Target, a translation elongation factor-like protein from a Candidatus Diapherotrites archaeon: MDTENVVVEVGEVYNIKGIGIVIGAKIINGVLKPSMKASINGKNAIVRIIEDRGLKLLQARTGENVAVNLYGIERQDIQKGSQIEFT

Starting design, a 77-residue minibinder: SKADEEGAEADKRELISLLRELAKKDPDAHKELHSLFVENYAMLAAHAPKADKKMIIQIFRILFRTLIERVQAILNQ

The binder laid its second and third helices against the target's strands and loops. Target Tyr14, Ile16, Ile19 and Val22 offered nonpolar surface, flanked by Lys17 and Gly18 in one loop and Asp52, Arg53 and Gly54 in another. Every complex here was modeled, so the structures and binding outcomes are predictions, not measurements. Each step mutated the parent, the best design up to that point.

## Step 1: Position 39

Glu39→Leu left predicted binding essentially as it was. The glutamate, in helix 2, had formed a salt bridge with target Lys17, while leucine found no stable partner. The bridge apparently added little, as is common for charge pairs exposed to water. The parent kept Glu39.

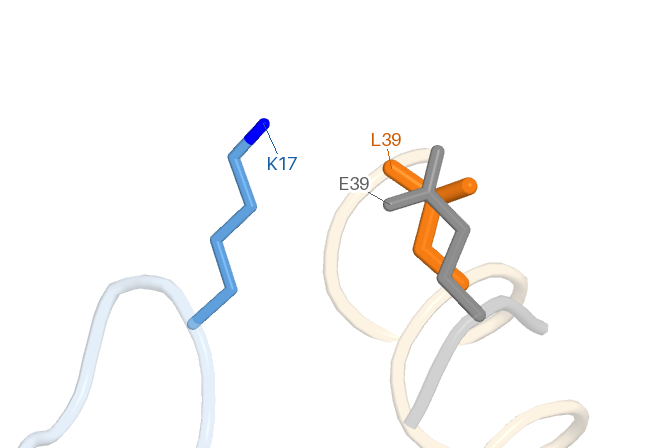
Glu39→Leu beside target Lys17, with the old side chain gray, the new one orange and target residues blue. Only one of the repeated predictions is pictured each time, with dashes for its possible hydrogen bonds; the description keeps to bonds found in a majority of the models.

## Step 2: Positions 4 and 36

With Asp4→Thr and Leu36→Met, the variant roughly matched the parent as a predicted binder. In helix 1, threonine only grazed target Arg53, which aspartate had rested against. In helix 2, methionine shifted the contact from target Lys17 and Gly18 to Gly18 and Ile19, seemingly an even trade. Neither mutation was kept.

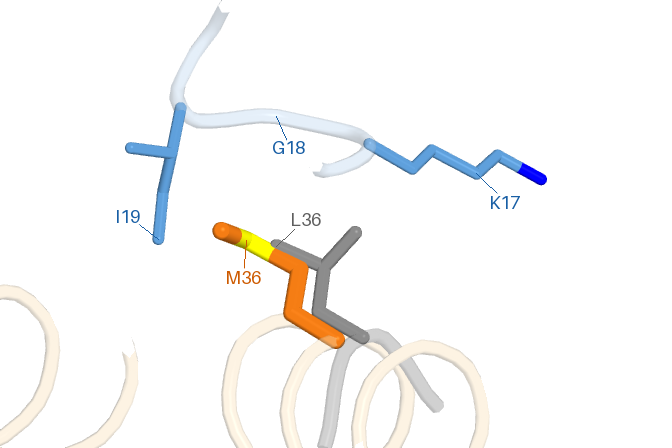
Leu36→Met with target Lys17, Gly18 and Ile19.

## Step 3: Positions 59 and 62

By the model's reckoning, Ile59→Leu with Ile62→Phe made a stronger binder, which became the parent. Both sat in helix 3. Leu59 kept isoleucine's contacts with target Tyr14 and Val22. Phe62 extended beyond target Val22 and Glu51 to Ile19, Ile49, Ala67 and Asn69, and gained a backbone hydrogen bond with Glu51. Elsewhere, binder Met43 met target Tyr14, Met55 reached Gly11, and the backbone of binder Asp52 bonded to Glu12. The ring's wider coverage was a plausible cause, though this step could not separate the mutations.

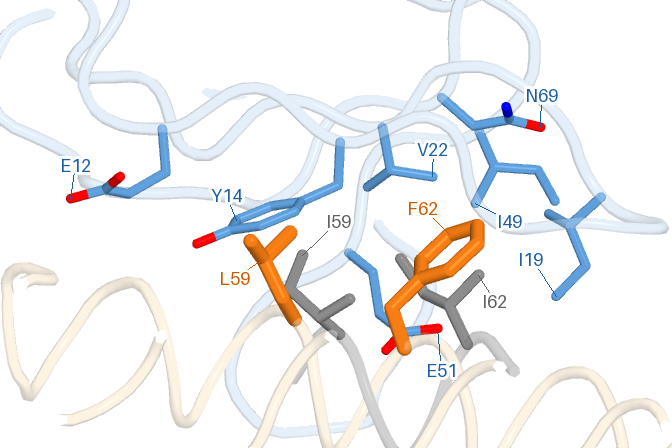
Ile62→Phe and Ile59→Leu among target Tyr14, Ile19, Val22, Ile49, Glu51 and Asn69.

## Step 4: Positions 61 and 63

Arg61→His with Leu63→Tyr sharply reduced predicted binding, and both were discarded. Histidine stayed against target Arg53 and Gly54 but lacked arginine's hydrogen bond to the Arg53 backbone. Tyrosine pressed against target Ile16 and Ile19, which leucine had only brushed. Binder Asp4 gained a salt bridge with Arg53, yet Phe62 lost its bond to Glu51. The bulkier tyrosine may have nudged helix 3 out of place.

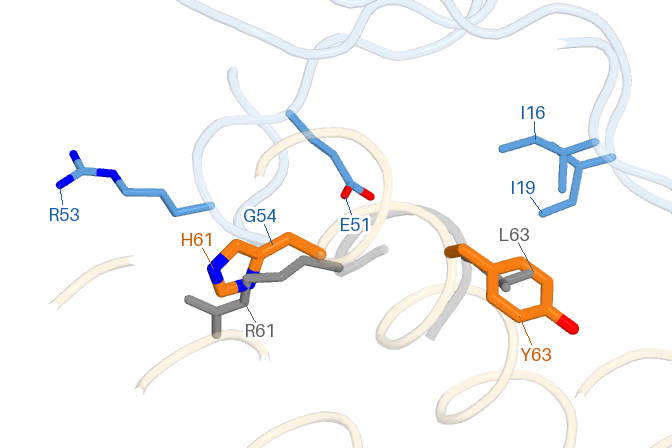
Arg61→His and Leu63→Tyr with target Ile16, Ile19, Glu51, Arg53 and Gly54.

## Step 5: Positions 47 and 51

After His47→Leu and Ala51→Gly, the parent remained the better predicted binder and was retained. Leucine still touched target Tyr14 but could not make histidine's hydrogen bond to it. Glycine, in the loop before helix 3, lost most of alanine's contact with target Glu12, although binder Ile56 picked that residue up. The missing bond or a floppier loop could explain the decline.

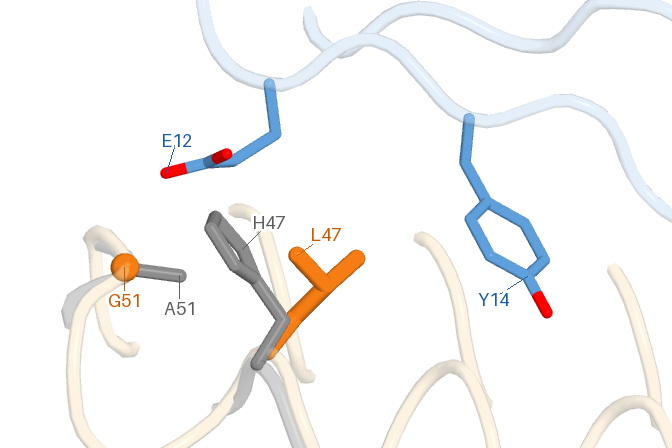
His47→Leu and Ala51→Gly beside target Glu12 and Tyr14.

## Step 6: Positions 43 and 70

The model rated the variant carrying Met43→Leu and Arg70→Gln below the parent, so it was dropped. Leucine preserved the contact with target Tyr14. Glutamine, however, lost the hydrogen bond that Arg70 had made from helix 3 to the backbone of target Gly18, perhaps for lack of reach. Binder Asp4 also left target Arg53. Neither mutation could be blamed alone.

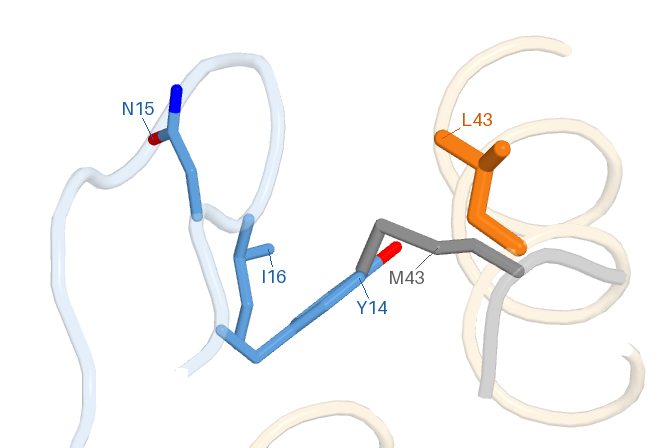
Met43→Leu near target Tyr14, Asn15 and Ile16.

## Step 7: Positions 62 and 69

Phe62→Leu with Glu69→Arg cut predicted binding severely, and the parent stood. Leucine held target Val22, Glu51 and Ala67, but gave up Ile19, Ile49, Asn69 and the backbone hydrogen bond. The charge reversal at binder position 69 exchanged a salt bridge with target Lys56 for one with Glu51. Since a bridge survived, the shrunken footprint at 62 seemed the likelier cause.

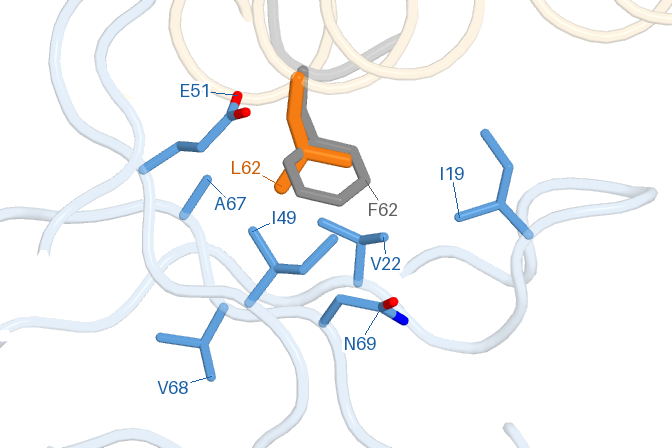
Phe62→Leu facing target Ile19, Val22, Ile49, Glu51, Ala67 and Asn69.

## Step 8: Positions 40 and 61

Introducing Asn40→Trp and Arg61→Asp left the parent far ahead in predicted binding, and neither was kept. The model could not place this variant reliably, so its contacts were unknown. Asn40 had nestled against target Ile16 and Lys17 and bonded to the Lys17 backbone, a snug role probably ill suited to tryptophan. Aspartate, for its part, could not donate the side-chain hydrogen bond that Arg61 had made to the target Arg53 backbone.

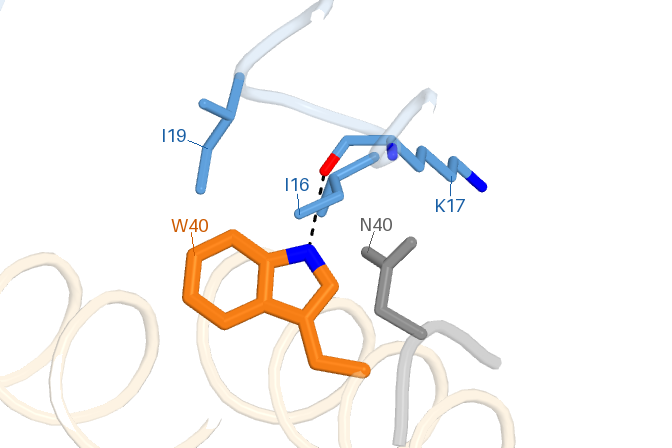
Asn40→Trp with target Ile16, Lys17 and Ile19.

## Step 9: Position 43

As modeled, the Met43→Phe variant bound more weakly than the parent and was set aside. Both side chains lay against target Tyr14, so the ring gained no new partner, while binder Arg61 lost contact with target Gly54. The contacts did not clearly explain the result. Flexible methionine may simply have fitted better than either phenylalanine or the earlier leucine.

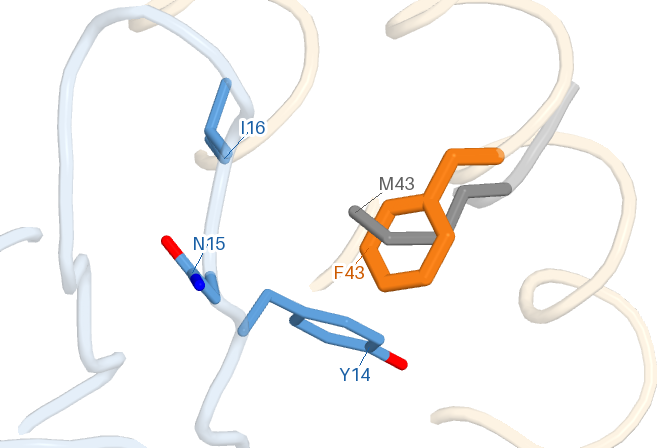
Met43→Phe near target Tyr14, Asn15 and Ile16.

## Step 10: Position 55

Met55→Gln boosted predicted binding and was carried forward. Methionine, early in helix 3, had covered target Gly11, Glu12, Gly24 and Ala25. Glutamine let go of Ala25 but added a hydrogen bond to the Glu12 backbone. An amide of similar length could cover this strand surface while satisfying a backbone polar group. That apparently outweighed the weakening of binder Asp4, Gln58 and Arg61 contacts with the target's Arg53–Gly54 loop.

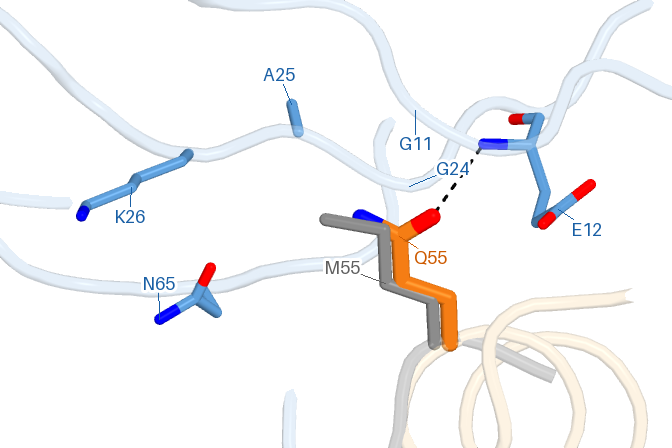
Met55→Gln among target Gly11, Glu12, Gly24, Ala25 and Asn65.

## Step 11: Position 62

With Phe62→Ile, the parent was by far the better predicted binder, so phenylalanine stayed. Isoleucine touched target Val22, Glu51 and Ala67 but lost Ile49, Asn69 and the backbone bond with Glu51. This lone reversal isolated the value of Phe62 and supported the reading of steps 3 and 7: smaller aliphatic side chains seemed unable to span the patch.

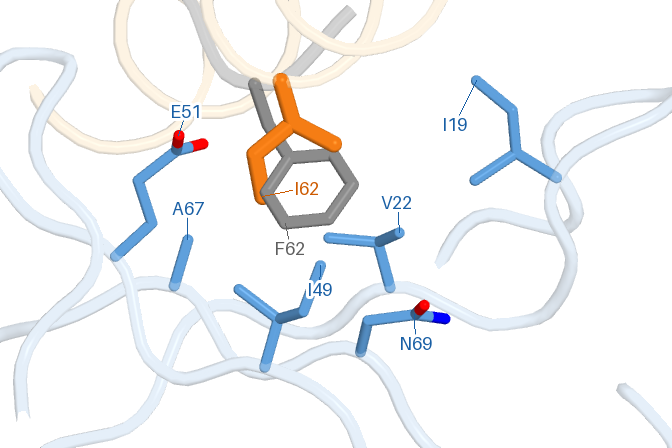
Phe62→Ile facing target Val22, Ile49, Glu51, Ala67 and Asn69.

## Step 12: Positions 23 and 58

The model judged that Ala23→Lys with Gln58→Asn bound more strongly, and this variant became the parent. Position 23, in helix 1, had no lasting target contact either way. Asn58 kept glutamine's hydrogen bond to target Asp52, but traded the Asn65 backbone and Val66 for a bond to the Arg53 backbone. Binder Lys54 and Gln55 now engaged target Asn65, the latter by a hydrogen bond, and Asp4 returned to Arg53. The shorter amide may have made room for its neighbors, though an indirect effect of Lys23 remained possible.

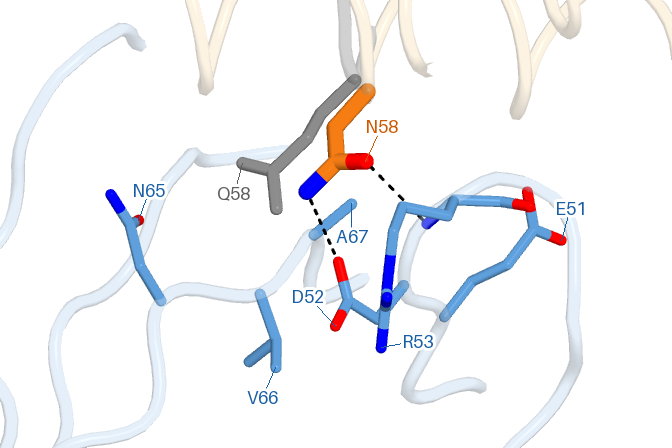
Gln58→Asn with target Asp52, Arg53, Asn65 and Val66.

## Step 13: Positions 55 and 63

Gln55→Asn with Leu63→Ala reduced predicted binding, and both were rejected. Asparagine retained the bond to the target Glu12 backbone and the contact with Gly24 but, being one carbon shorter, missed Asn65. Ala63 settled against target Ile16, and binder Phe62 regained Ile19. The lost bond was a reasonable suspect, although trimming leucine could also have weakened the binder's own packing.

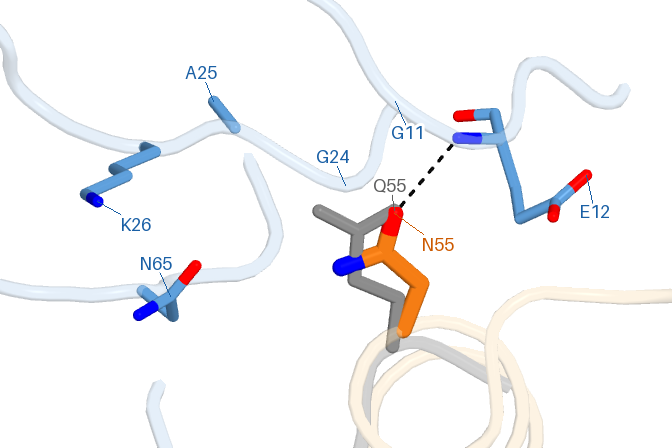
Gln55→Asn among target Glu12, Gly24 and Asn65.

## Step 14: Position 55

Once Gln55→Ser was made, the variant fell far behind the parent in predicted binding and was abandoned. Serine scarcely reached target Glu12 and Gly24 and made neither of glutamine's hydrogen bonds. Binder Lys54 also lost target Asn65. Polarity alone was evidently insufficient without the length to cross the gap.

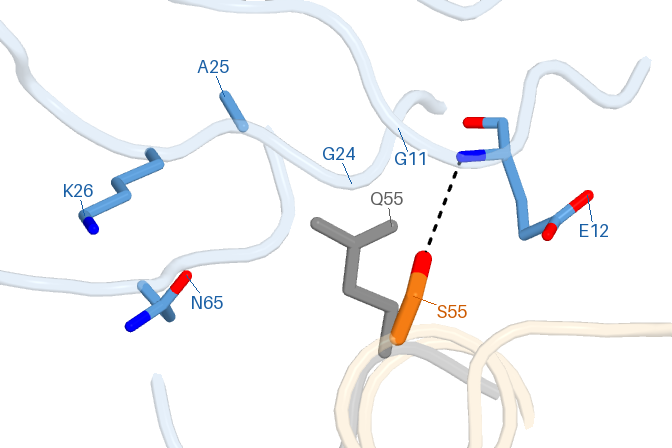
Gln55→Ser opposite target Glu12, Gly24 and Asn65.

## Step 15: Positions 44 and 70

By the model's estimate, Leu44→Glu with Arg70→Gln gave a weaker binder, so the parent was unchanged. Glutamate still lay against target Tyr14, but put a charge where leucine had offered nonpolar surface. Gln70 again failed to bond to the target Gly18 backbone, and binder Leu36 slipped off Gly18 too. The echo of step 6 implicated position 70 without clearing the glutamate.

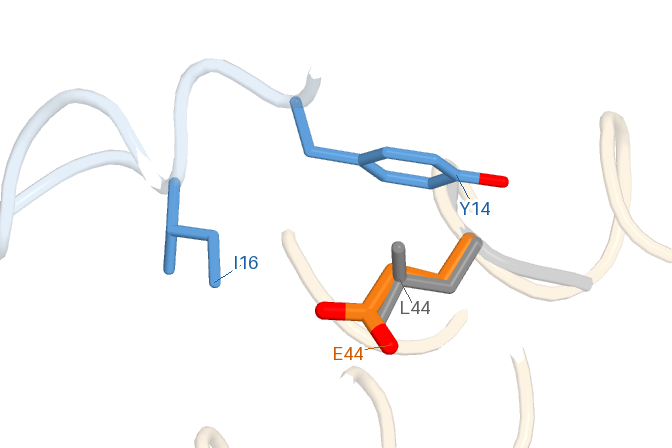
Leu44→Glu beside target Tyr14 and Ile16.

## Step 16: Positions 55 and 59

Gln55→Thr with Leu59→Pro greatly lowered predicted binding, and neither was retained. Threonine only skimmed target Glu12 and lost glutamine's hydrogen bonds. Proline kept target Tyr14 but released Glu12 and Val22. Binder Ile57 now faced target Tyr14, Gly24 and Ala67, while Met43 and Lys54 lost their partners. Proline lacks the backbone NH that a helix relies on, so it may have distorted helix 3 and shifted the pose.

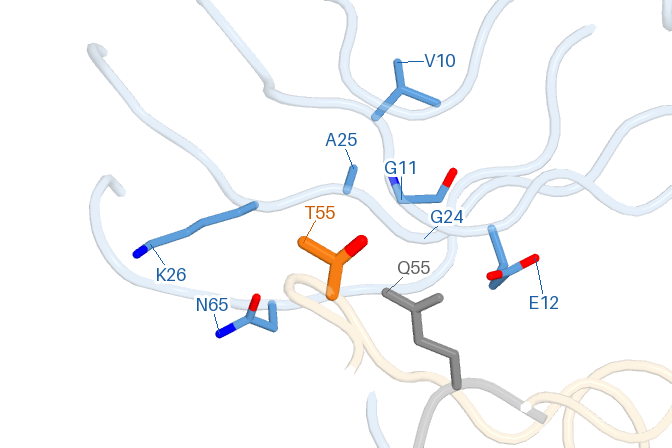
Gln55→Thr near target Glu12, Gly24 and Asn65, with the old binder superimposed on the new pose.

## Step 17: Positions 61 and 70

With Arg61→His and Arg70→Lys, the parent was again the stronger predicted binder and kept both arginines. Histidine touched target Arg53 and Gly54 without the backbone hydrogen bond. Lysine preserved the positive charge yet lost target Gly18, suggesting that arginine's reach and guanidinium group mattered more than charge. Binder Asn58 also lost its bond to target Asp52, while Phe62 picked up Ile19.

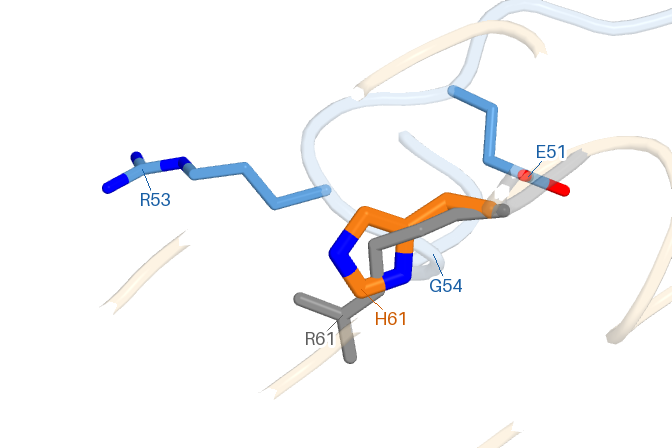
Arg61→His with target Glu51, Arg53 and Gly54.

## The design and its target

The best design came from step 12 and carried Ala23→Lys, Met55→Gln, Gln58→Asn, Ile59→Leu and Ile62→Phe. Its interface was modeled with confidence, and it was predicted to bind far better than the starting design.

Its sequence: SKADEEGAEADKRELISLLRELKKKDPDAHKELHSLFVENYAMLAAHAPKADKKQIINLFRFLFRTLIERVQAILNQ

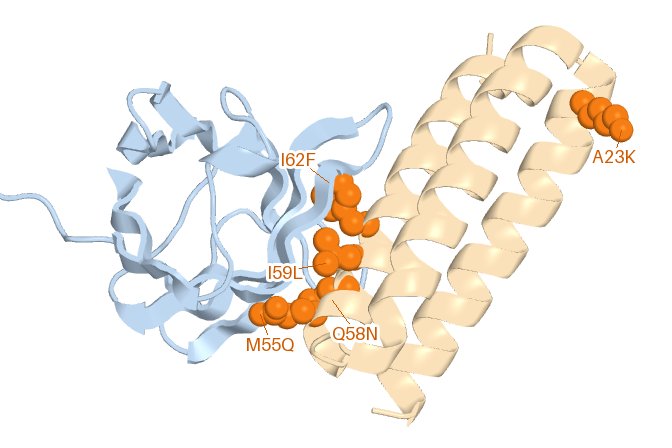
The whole final complex, with the target pale blue, the binder pale orange and side chains that differ from the start as orange spheres.

The predictions favored an interface carried by helix 3, with the clearest evidence at binder positions 62 and 55. Position 62 wanted a broad aromatic ring across target Val22, Ile49, Glu51 and Asn69. Position 55 wanted glutamine, long and polar enough to bond to both the target Glu12 backbone and Asn65. Around target Tyr14, the favored binder side chains were flexible Met43, nonpolar Leu44 and Leu59, and His47. Binder Asn40, Asn58, Arg61 and Arg70 hydrogen-bonded to the backbone of the target's two loops. Apart from Met43, these supporting positions were tested only in paired mutations, so their individual importance was less certain.

The predictions argued against smaller side chains at 62, short ones at 55 and phenylalanine at 43. More tentatively, they disfavored replacing either arginine, adding bulk at 40 or 63, placing a charge at 44 and putting proline in helix 3. The salt bridge from binder Glu39, by contrast, appeared dispensable.